Mutating a minibinder against a bacterial isochorismatase hydrolase

The target is a bacterial isochorismatase hydrolase: MVIDMQNDYLWEKRKSKFAYDTEQLVASVNRLIHEYSDSGNDVIYIRHIIQDLPTNRLLFGFSIAGTEGAELYSGVDIVSELCFDKLFGDAFTNKQLLALFRKNSYDELHICGIDEYGCVTSTACGAVKRHIPVRIIRSGTATVFTEKKAAKYRKKLETAGVEYI

The starting binder is: SSFQEQLNFFKYFARYAAKEVQDQINLVLIDKGSGVDEEDRKFAKKLLALKKRLEAIAAADIKSYEDLVKSVRDFKRYLQKNFGWDGADN

Predicted starting complex, target first:
């Protein structure tokens, strides 16, 4: 599962608060995409999408539906048509994604993407609550969270029993 | 209608966000091994105030577009002032 690898967070004109090392992160995620696909696994893409409403444009400055910024970053390799949109941090709030997991007999969920302590953590914890075996791929994640904030989310992951690989 | 869609989204967002804020309060106040210090208690009070504000938004009877826009602007200003809101954290 490749989480929120979108233009608004990764391209050159992104807001300065999205201080990811885009080149390094994309290289790592692309390596993982091909490794998993070549091994016969499904690669699933997740986008953070906020409905295009005037009040949403007022409150949120990113990931608005239908904008170029909400599209997957062009440097990310696309190897499948499995793409699901989410409003919240937990990707399993998307009913079609959850139905896919209940229809298919996936052994484990492995997560990469951003932010490690945002949507990645929320989705990993959401998987645990739904009894989906899950691990986070350390080399395929990145964070812009402060150490103080990140430490709290690491505790949440530890308490939930979410492992890294 | 566009008004109703915007209102429904804002109230739904507020309701969901209030639940996430409660989870954050619980995380900050977990006394596992190291205890809870004064900074943690102060932040938990700040999160509780945020949760109450979100609950008030979710329960509000907003009847006009002008009142909705005002509520959204007030909430954005509150987040900026109290949490340094930049759009990434919530």
């Amino acid at each position: 599962m490749v989480i929120d690898m979108q233009n608004d967070y990764l391209w050159e004109k992104r807001k300065s608060k999205f201080a990811y090392d885009t080149e390094q992160l994309v290289a790592s995620v692309n390596r993982l995409i091909h490794e998993y696909s070549d091994s016969g696994n499904d690669v699933i893409y997740i986008r953070h999408i906020i409905q295009d409403l005037p009040t949403n444009r007022l409150l949120f400055g990113f990931s608005i539906a239908g904008t170029e910024g909400a599209e997957l970053y062009s440097g990310v390799d696309i190897v499948s048509e499995l793409c699901f949109d989410k409003l919240f941090g937990d990707a399993f709030t998307n009913k079609q994604l959850l139905a896919l997991f209940r229809k298919n007999s996936y052994d484990e969920l492995h997560i990469c993407g951003i932010d490690e302590y945002g949507c990645v953590t929320s989705t990993a914890c959401g998987a645990v609550k739904r009894h989906i075996p899950v691990r986070i791929i350390r080399s395929g994640t990145a964070t812009v969270f402060t150490e103080k904030k990140a430490a709290k989310y690491r505790k949440k992951l530890e308490t939930a029993g979410v492992e890294y690989i | 209608s566009s008004f109703q869609e915007q209102l429904n989204f804002f109230k739904y967002f507020a309701r969901y966000a209030a639940k996430e804020v409660q989870d954050q309060i619980n995380l900050v106040l977990i006394d596992k091994g190291s205890g809870v210090d004064e900074e943690d208690r102060k932040f938990a009070k700040k999160l509780l105030a945020l949760k109450k504000r979100l609950e008030a938004i979710a329960a509000a009877d907003i009847k006009s577009y002008e009142d909705l826009v005002k509520s959204v602007r007030d909430f954005k200003r509150y987040l900026q002032k109290n949490f340094g809101w930049d759009g990434a954290d919530n």

Every structure and binding outcome here is a computer prediction, based on how a model rates the interface, and none has been measured.

1. Problem: What do F13D in the binder's first helix and K76I in its third do together? Solution: Predicted binding is far weaker, and the model cannot place the variant reliably. In the starting binder, Phe13 rests against target Phe60, while Lys76 contacts target Leu59 and hydrogen-bonds to the Leu58 backbone. A charge probably suits this greasy patch poorly, and an isoleucine side chain cannot make that bond, but either mutation could be responsible. The start remains the working design.

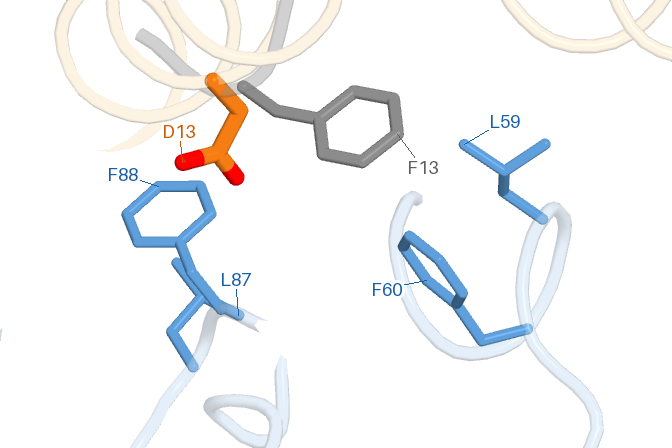
F13D overlaid on the earlier pose near target Leu59, Phe60, Leu87 and Phe88, with the old side chain gray, the new one orange and target residues blue. The close-ups each come from a single predicted structure, whose polar contacts are dashed; the description keeps to bonds found in a majority of the models.

2. Problem: How does the binder fare with serines in its first and third helices, Q6S and V69S? Solution: The pair is computed to be strongly unfavorable, with no dependable pose. Binder Gln6 lies along target Leu53, Pro54 and Thr55, hydrogen-bonding to Thr55's backbone and side chain, whereas binder Val69 only grazes the target. Serine may be too short to bond as glutamine does, though this round cannot separate the mutations.

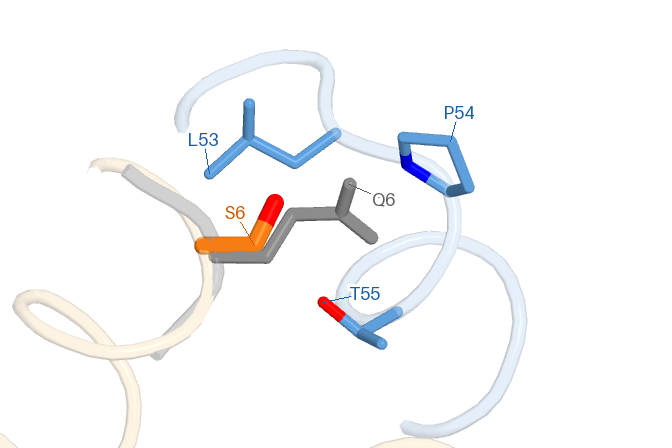
Q6S overlaid on the earlier pose beside target Leu53, Pro54 and Thr55.

3. Problem: What follows from Y16F in the first helix plus A88E in the binder's tail loop? Solution: Predicted affinity is much lower, and the binder's placement becomes uncertain. Tyr16 normally meets target Phe88 and Thr93, and Ala88 sits against target Lys17 and Phe18. The missing hydroxyl, the larger charged side chain, or both might be the cause.

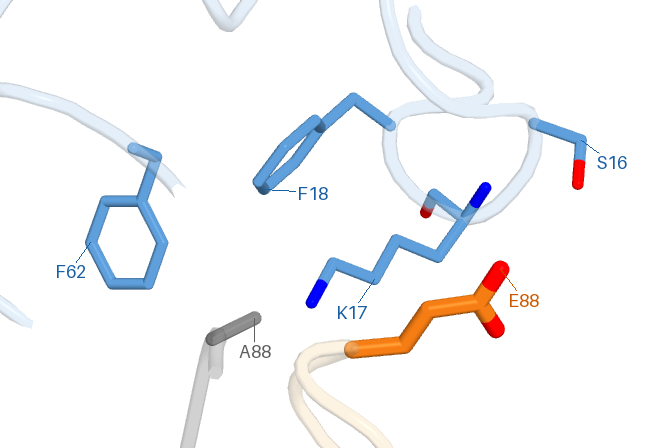
A88E overlaid on the earlier pose near target Ser16, Lys17, Phe18 and Phe62.

4. Problem: What does D86P alone do in that tail? Solution: The variant is far inferior by the score and has no trustworthy pose. Binder Asp86 forms a salt bridge with target Lys17. Proline removes the charge and restricts the backbone, and either effect could unsettle the loop.

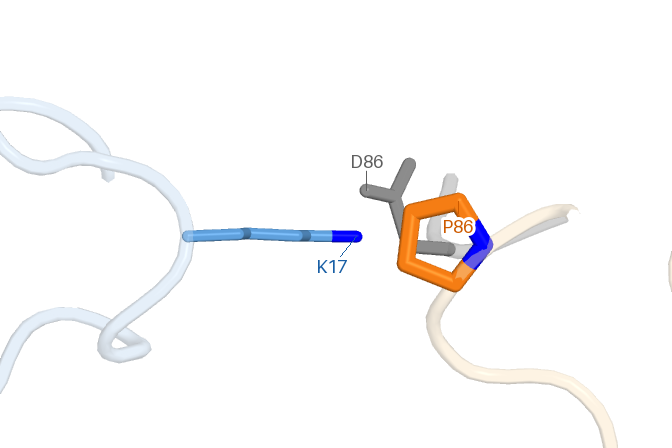
D86P overlaid on the earlier pose next to target Lys17.

5. Problem: What about two loop mutations, D61G and A88D? Solution: Predicted binding is about the same, so neither is kept. Binder position 61 has no lasting target contact with either residue. At position 88, aspartate retains target Phe18 and exchanges Lys17 for Phe62, apparently an even trade.

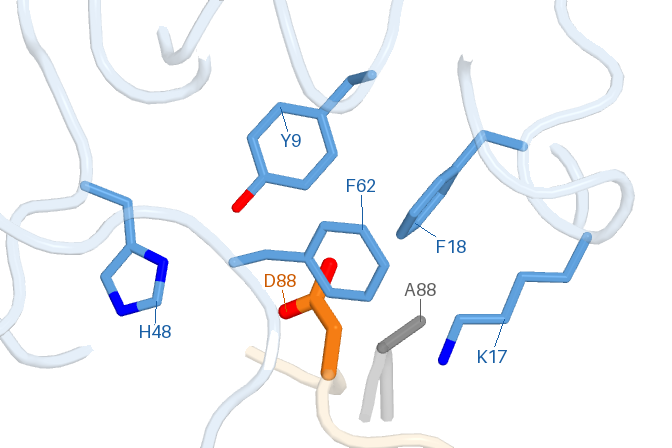
A88D among target residues including Lys17, Phe18 and Phe62.

6. Problem: How do L68A and K76Q affect the third helix's part in binding? Solution: The modelled interface deteriorates sharply, leaving no reliable arrangement to inspect. Binder Leu68 ordinarily leans on target Thr55, and Lys76 reaches the backbone of target Leu58. Both replacements are shorter and may fall out of reach. Lys76 again changes alongside another residue, so its own share is unknown.

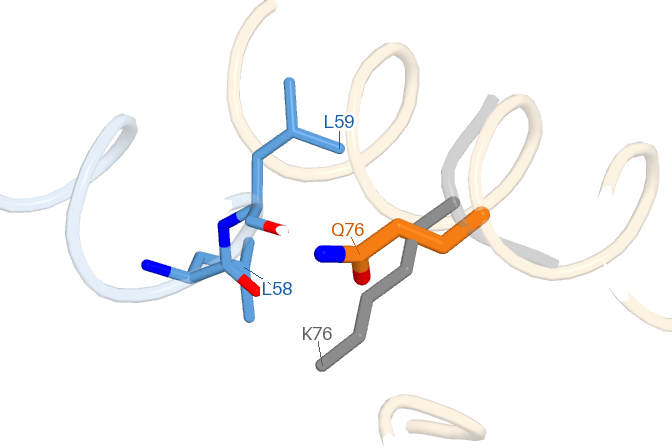
K76Q overlaid on the earlier pose by target Leu58 and Leu59.

7. Problem: What happens when F9Y in the first helix accompanies A88L in the tail? Solution: Predicted affinity is lower. Tyr9 keeps phenylalanine's contacts with target Leu53, Asn56 and Leu87 and adds Ile50 and Gln51, while binder Phe10 gains target Leu59. However, Leu88 loses alanine's hold on the target, and binder Trp85 lets go of target Leu59 and Phe60. The disturbed tail may outweigh the gains, although neither mutation is tested alone.

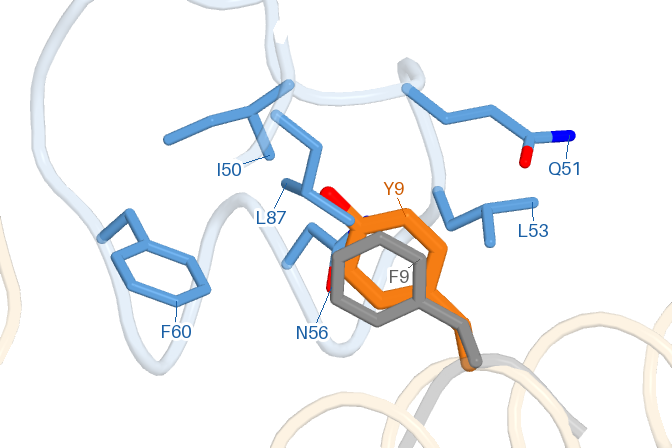
F9Y among target Ile50, Gln51, Leu53, Asn56, Phe60 and Leu87.

8. Problem: How does Q6T fare by itself in the first helix? Solution: It is computed to be highly unfavorable, and the model finds no convincing pose. Threonine is polar but, like serine, probably too short to reproduce Gln6's hydrogen bonds to target Thr55. This time the effect belongs to position 6 alone.

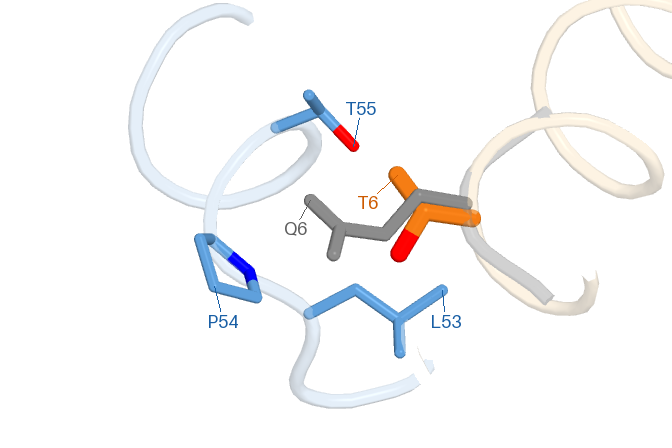
Q6T overlaid on the earlier pose beside target Leu53, Pro54 and Thr55.

9. Problem: What does Y16Q do further along that helix? Solution: Predicted affinity hardly moves, and the working design stays. Gln16 keeps tyrosine's contact with target Phe88 but drops Thr93, while binder Asp37 gains a salt bridge to target Lys148. An aromatic ring seems dispensable here.

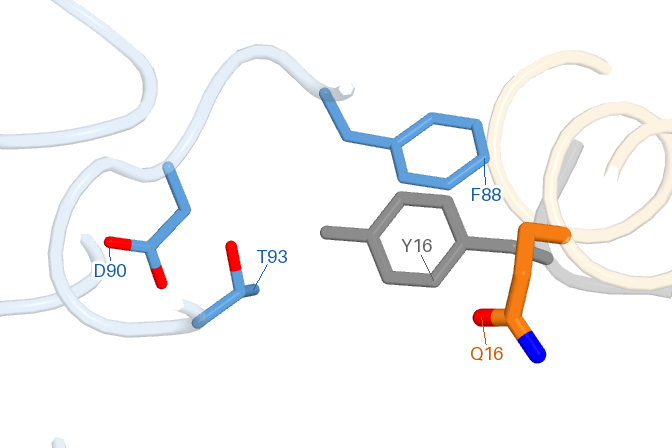
Y16Q near target Phe88, Asp90 and Thr93.

10. Problem: What comes of F75L in the third helix? Solution: The modelled interface improves, and F75L joins the working design. Phe75 presses against target Leu59, which Leu75 merely brushes. Elsewhere, binder Glu20 gains contact with target Phe88, and binder Gln24 loses its hydrogen bond to target Tyr153. The smaller hydrophobic side chain may let the helices settle differently, but the local contacts do not explain the gain.

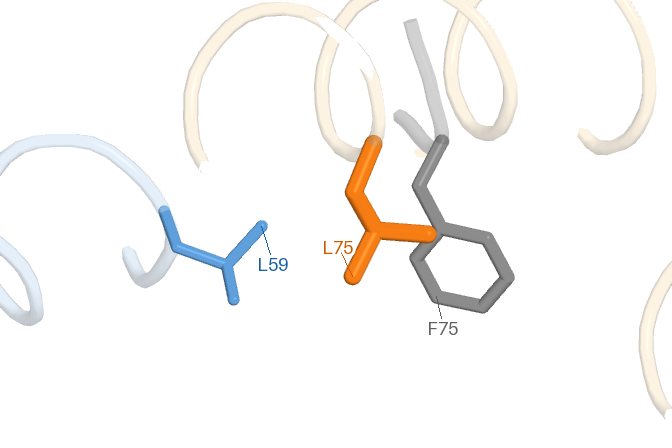
F75L beside target Leu59.

11. Problem: How does this working design respond to Y16F in the first helix with W85L in the tail? Solution: Predicted binding is much weaker. Phe16 still meets target Phe88, but Leu85 gives up tryptophan's packing against target Leu59 and Phe60 and its hydrogen bond to the Leu59 backbone. Binder Glu20, Asp86 and Gly87 also lose their respective links to target Phe88, Lys17 and Gly61. Leucine lacks tryptophan's broad ring and NH, so the whole tail may loosen, though Y16F could contribute too.

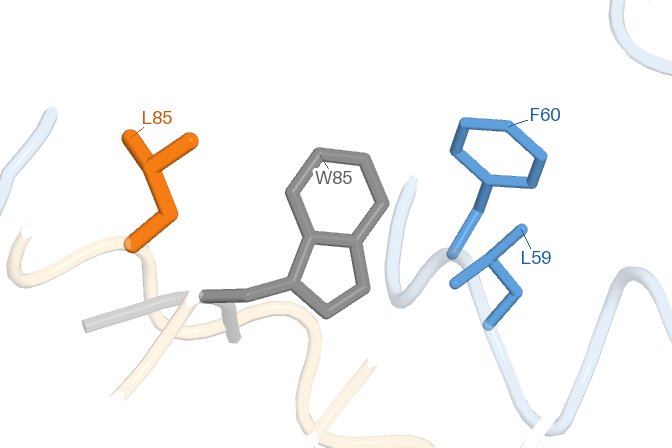
W85L near target Leu59 and Phe60.

12. Problem: What is the effect of V28I in the first helix and A49P in the second? Solution: The variant is level by the score and is not carried forward. Either residue at binder position 28 only skims target Lys152, and position 49 makes no steady contact. Proline often strains helices, and binder Asp31 gains a salt bridge to target Lys155, yet no net effect shows.

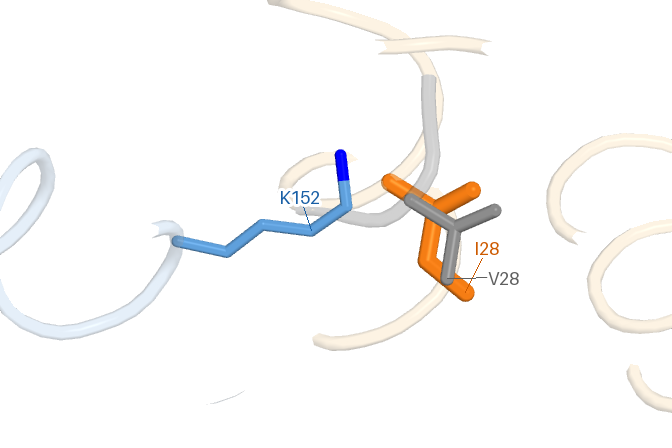
V28I next to target Lys152.

13. Problem: What do F13W and Y16G, a turn apart in the first helix, do together? Solution: Predicted affinity is higher, and both enter the working design. Trp13 keeps phenylalanine's contacts with target Leu59, Phe60 and Phe88 and adds Leu87, while Gly16 scarcely reaches tyrosine's partner, Phe88. The pose shifts: binder Phe9 meets target Ile50, Glu20 hydrogen-bonds to the target's Asp90 backbone, and Asp23 pairs with target Lys129. Binder Leu27 leaves target Lys152 and Tyr153, and Glu39 leaves target Lys148. Glycine may make room for the larger ring to cover this hydrophobic patch, but the credit goes to the pair.

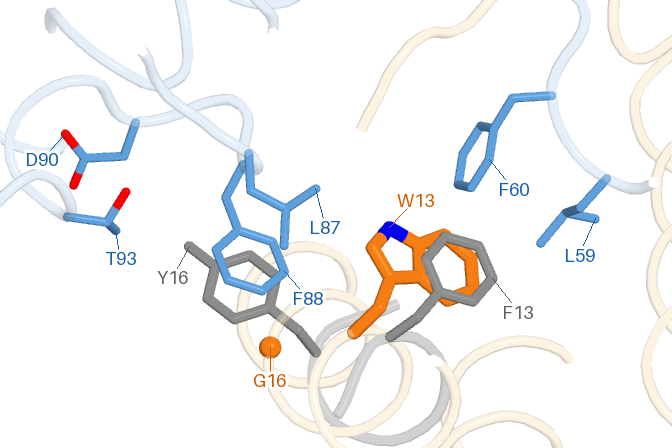
F13W and Y16G with target Leu59, Phe60, Leu87, Phe88, Asp90 and Thr93.

14. Problem: What does G84D do in the tail? Solution: It is computed to be roughly neutral and is left out. Gly84 has no persistent target contact, and Asp84 only grazes target Lys17. Nearby opposite charges do not guarantee a salt bridge.

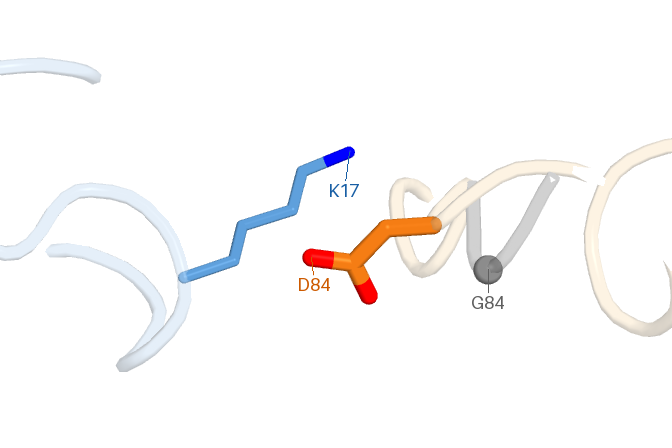
G84D beside target Lys17.

15. Problem: What about L79Q in the third helix with N90F at the tail's tip? Solution: Predicted binding is essentially unchanged, so the working design stands. Gln79, like leucine, brushes target Leu59, and Phe90 makes a faint new contact with target Gly118. Binder Phe10 and Phe43 gain target Leu59 and Tyr153 respectively, perhaps offsetting binder Trp85's loss of its hydrogen bond and its contact with target Phe60.

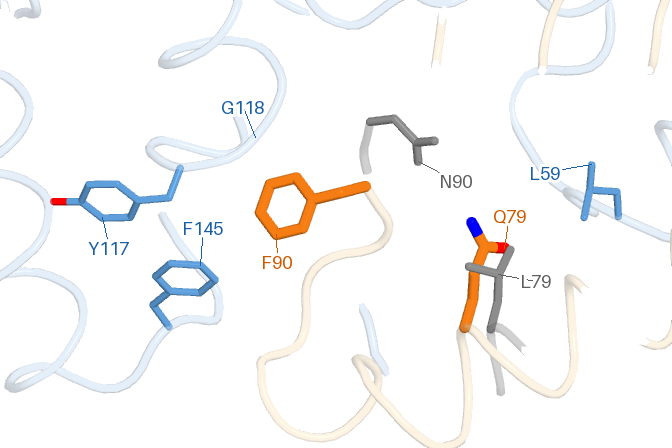
N90F and L79Q with target Leu59, Tyr117, Gly118 and Phe145.

The best design of the series carries F13W, Y16G and F75L, and is far superior to the start by the score: SSFQEQLNFFKYWARGAAKEVQDQINLVLIDKGSGVDEEDRKFAKKLLALKKRLEAIAAADIKSYEDLVKSVRDLKRYLQKNFGWDGADN

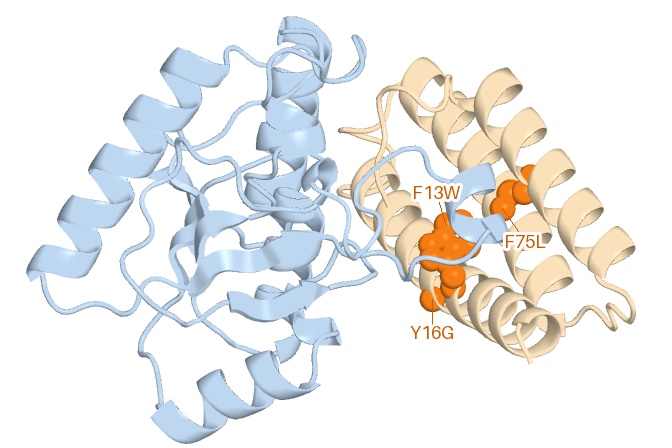
The final complex, with the target pale blue, the binder pale orange and side chains that differ from the start as orange spheres.

What does this target want? The predictions favor aromatic side chains at binder positions 9, 12 and 13 over the hydrophobic surface of target Leu53, Leu59, Phe60, Leu87 and Phe88, with Trp13 accompanied by Gly16. They favor glutamine at position 6, bonding to target Thr55, and leucine over phenylalanine at 75. Binder Leu68, Val72 and Lys76 line the target's helix from Thr55 to Leu59, while the tail sets Trp85 against target Phe60 and Asp86 by target Lys17.

In the final model, acidic residues also meet target lysines: binder Asp23 pairs with Lys129, and Asp37, Glu39 and Asp40 with Lys152, though no round tests them. The predictions argue against a short side chain at position 6 and proline at 86. More tentatively, since these mutations come in pairs, they disfavor aspartate at 13, phenylalanine at 16, and replacing Lys76 or Trp85.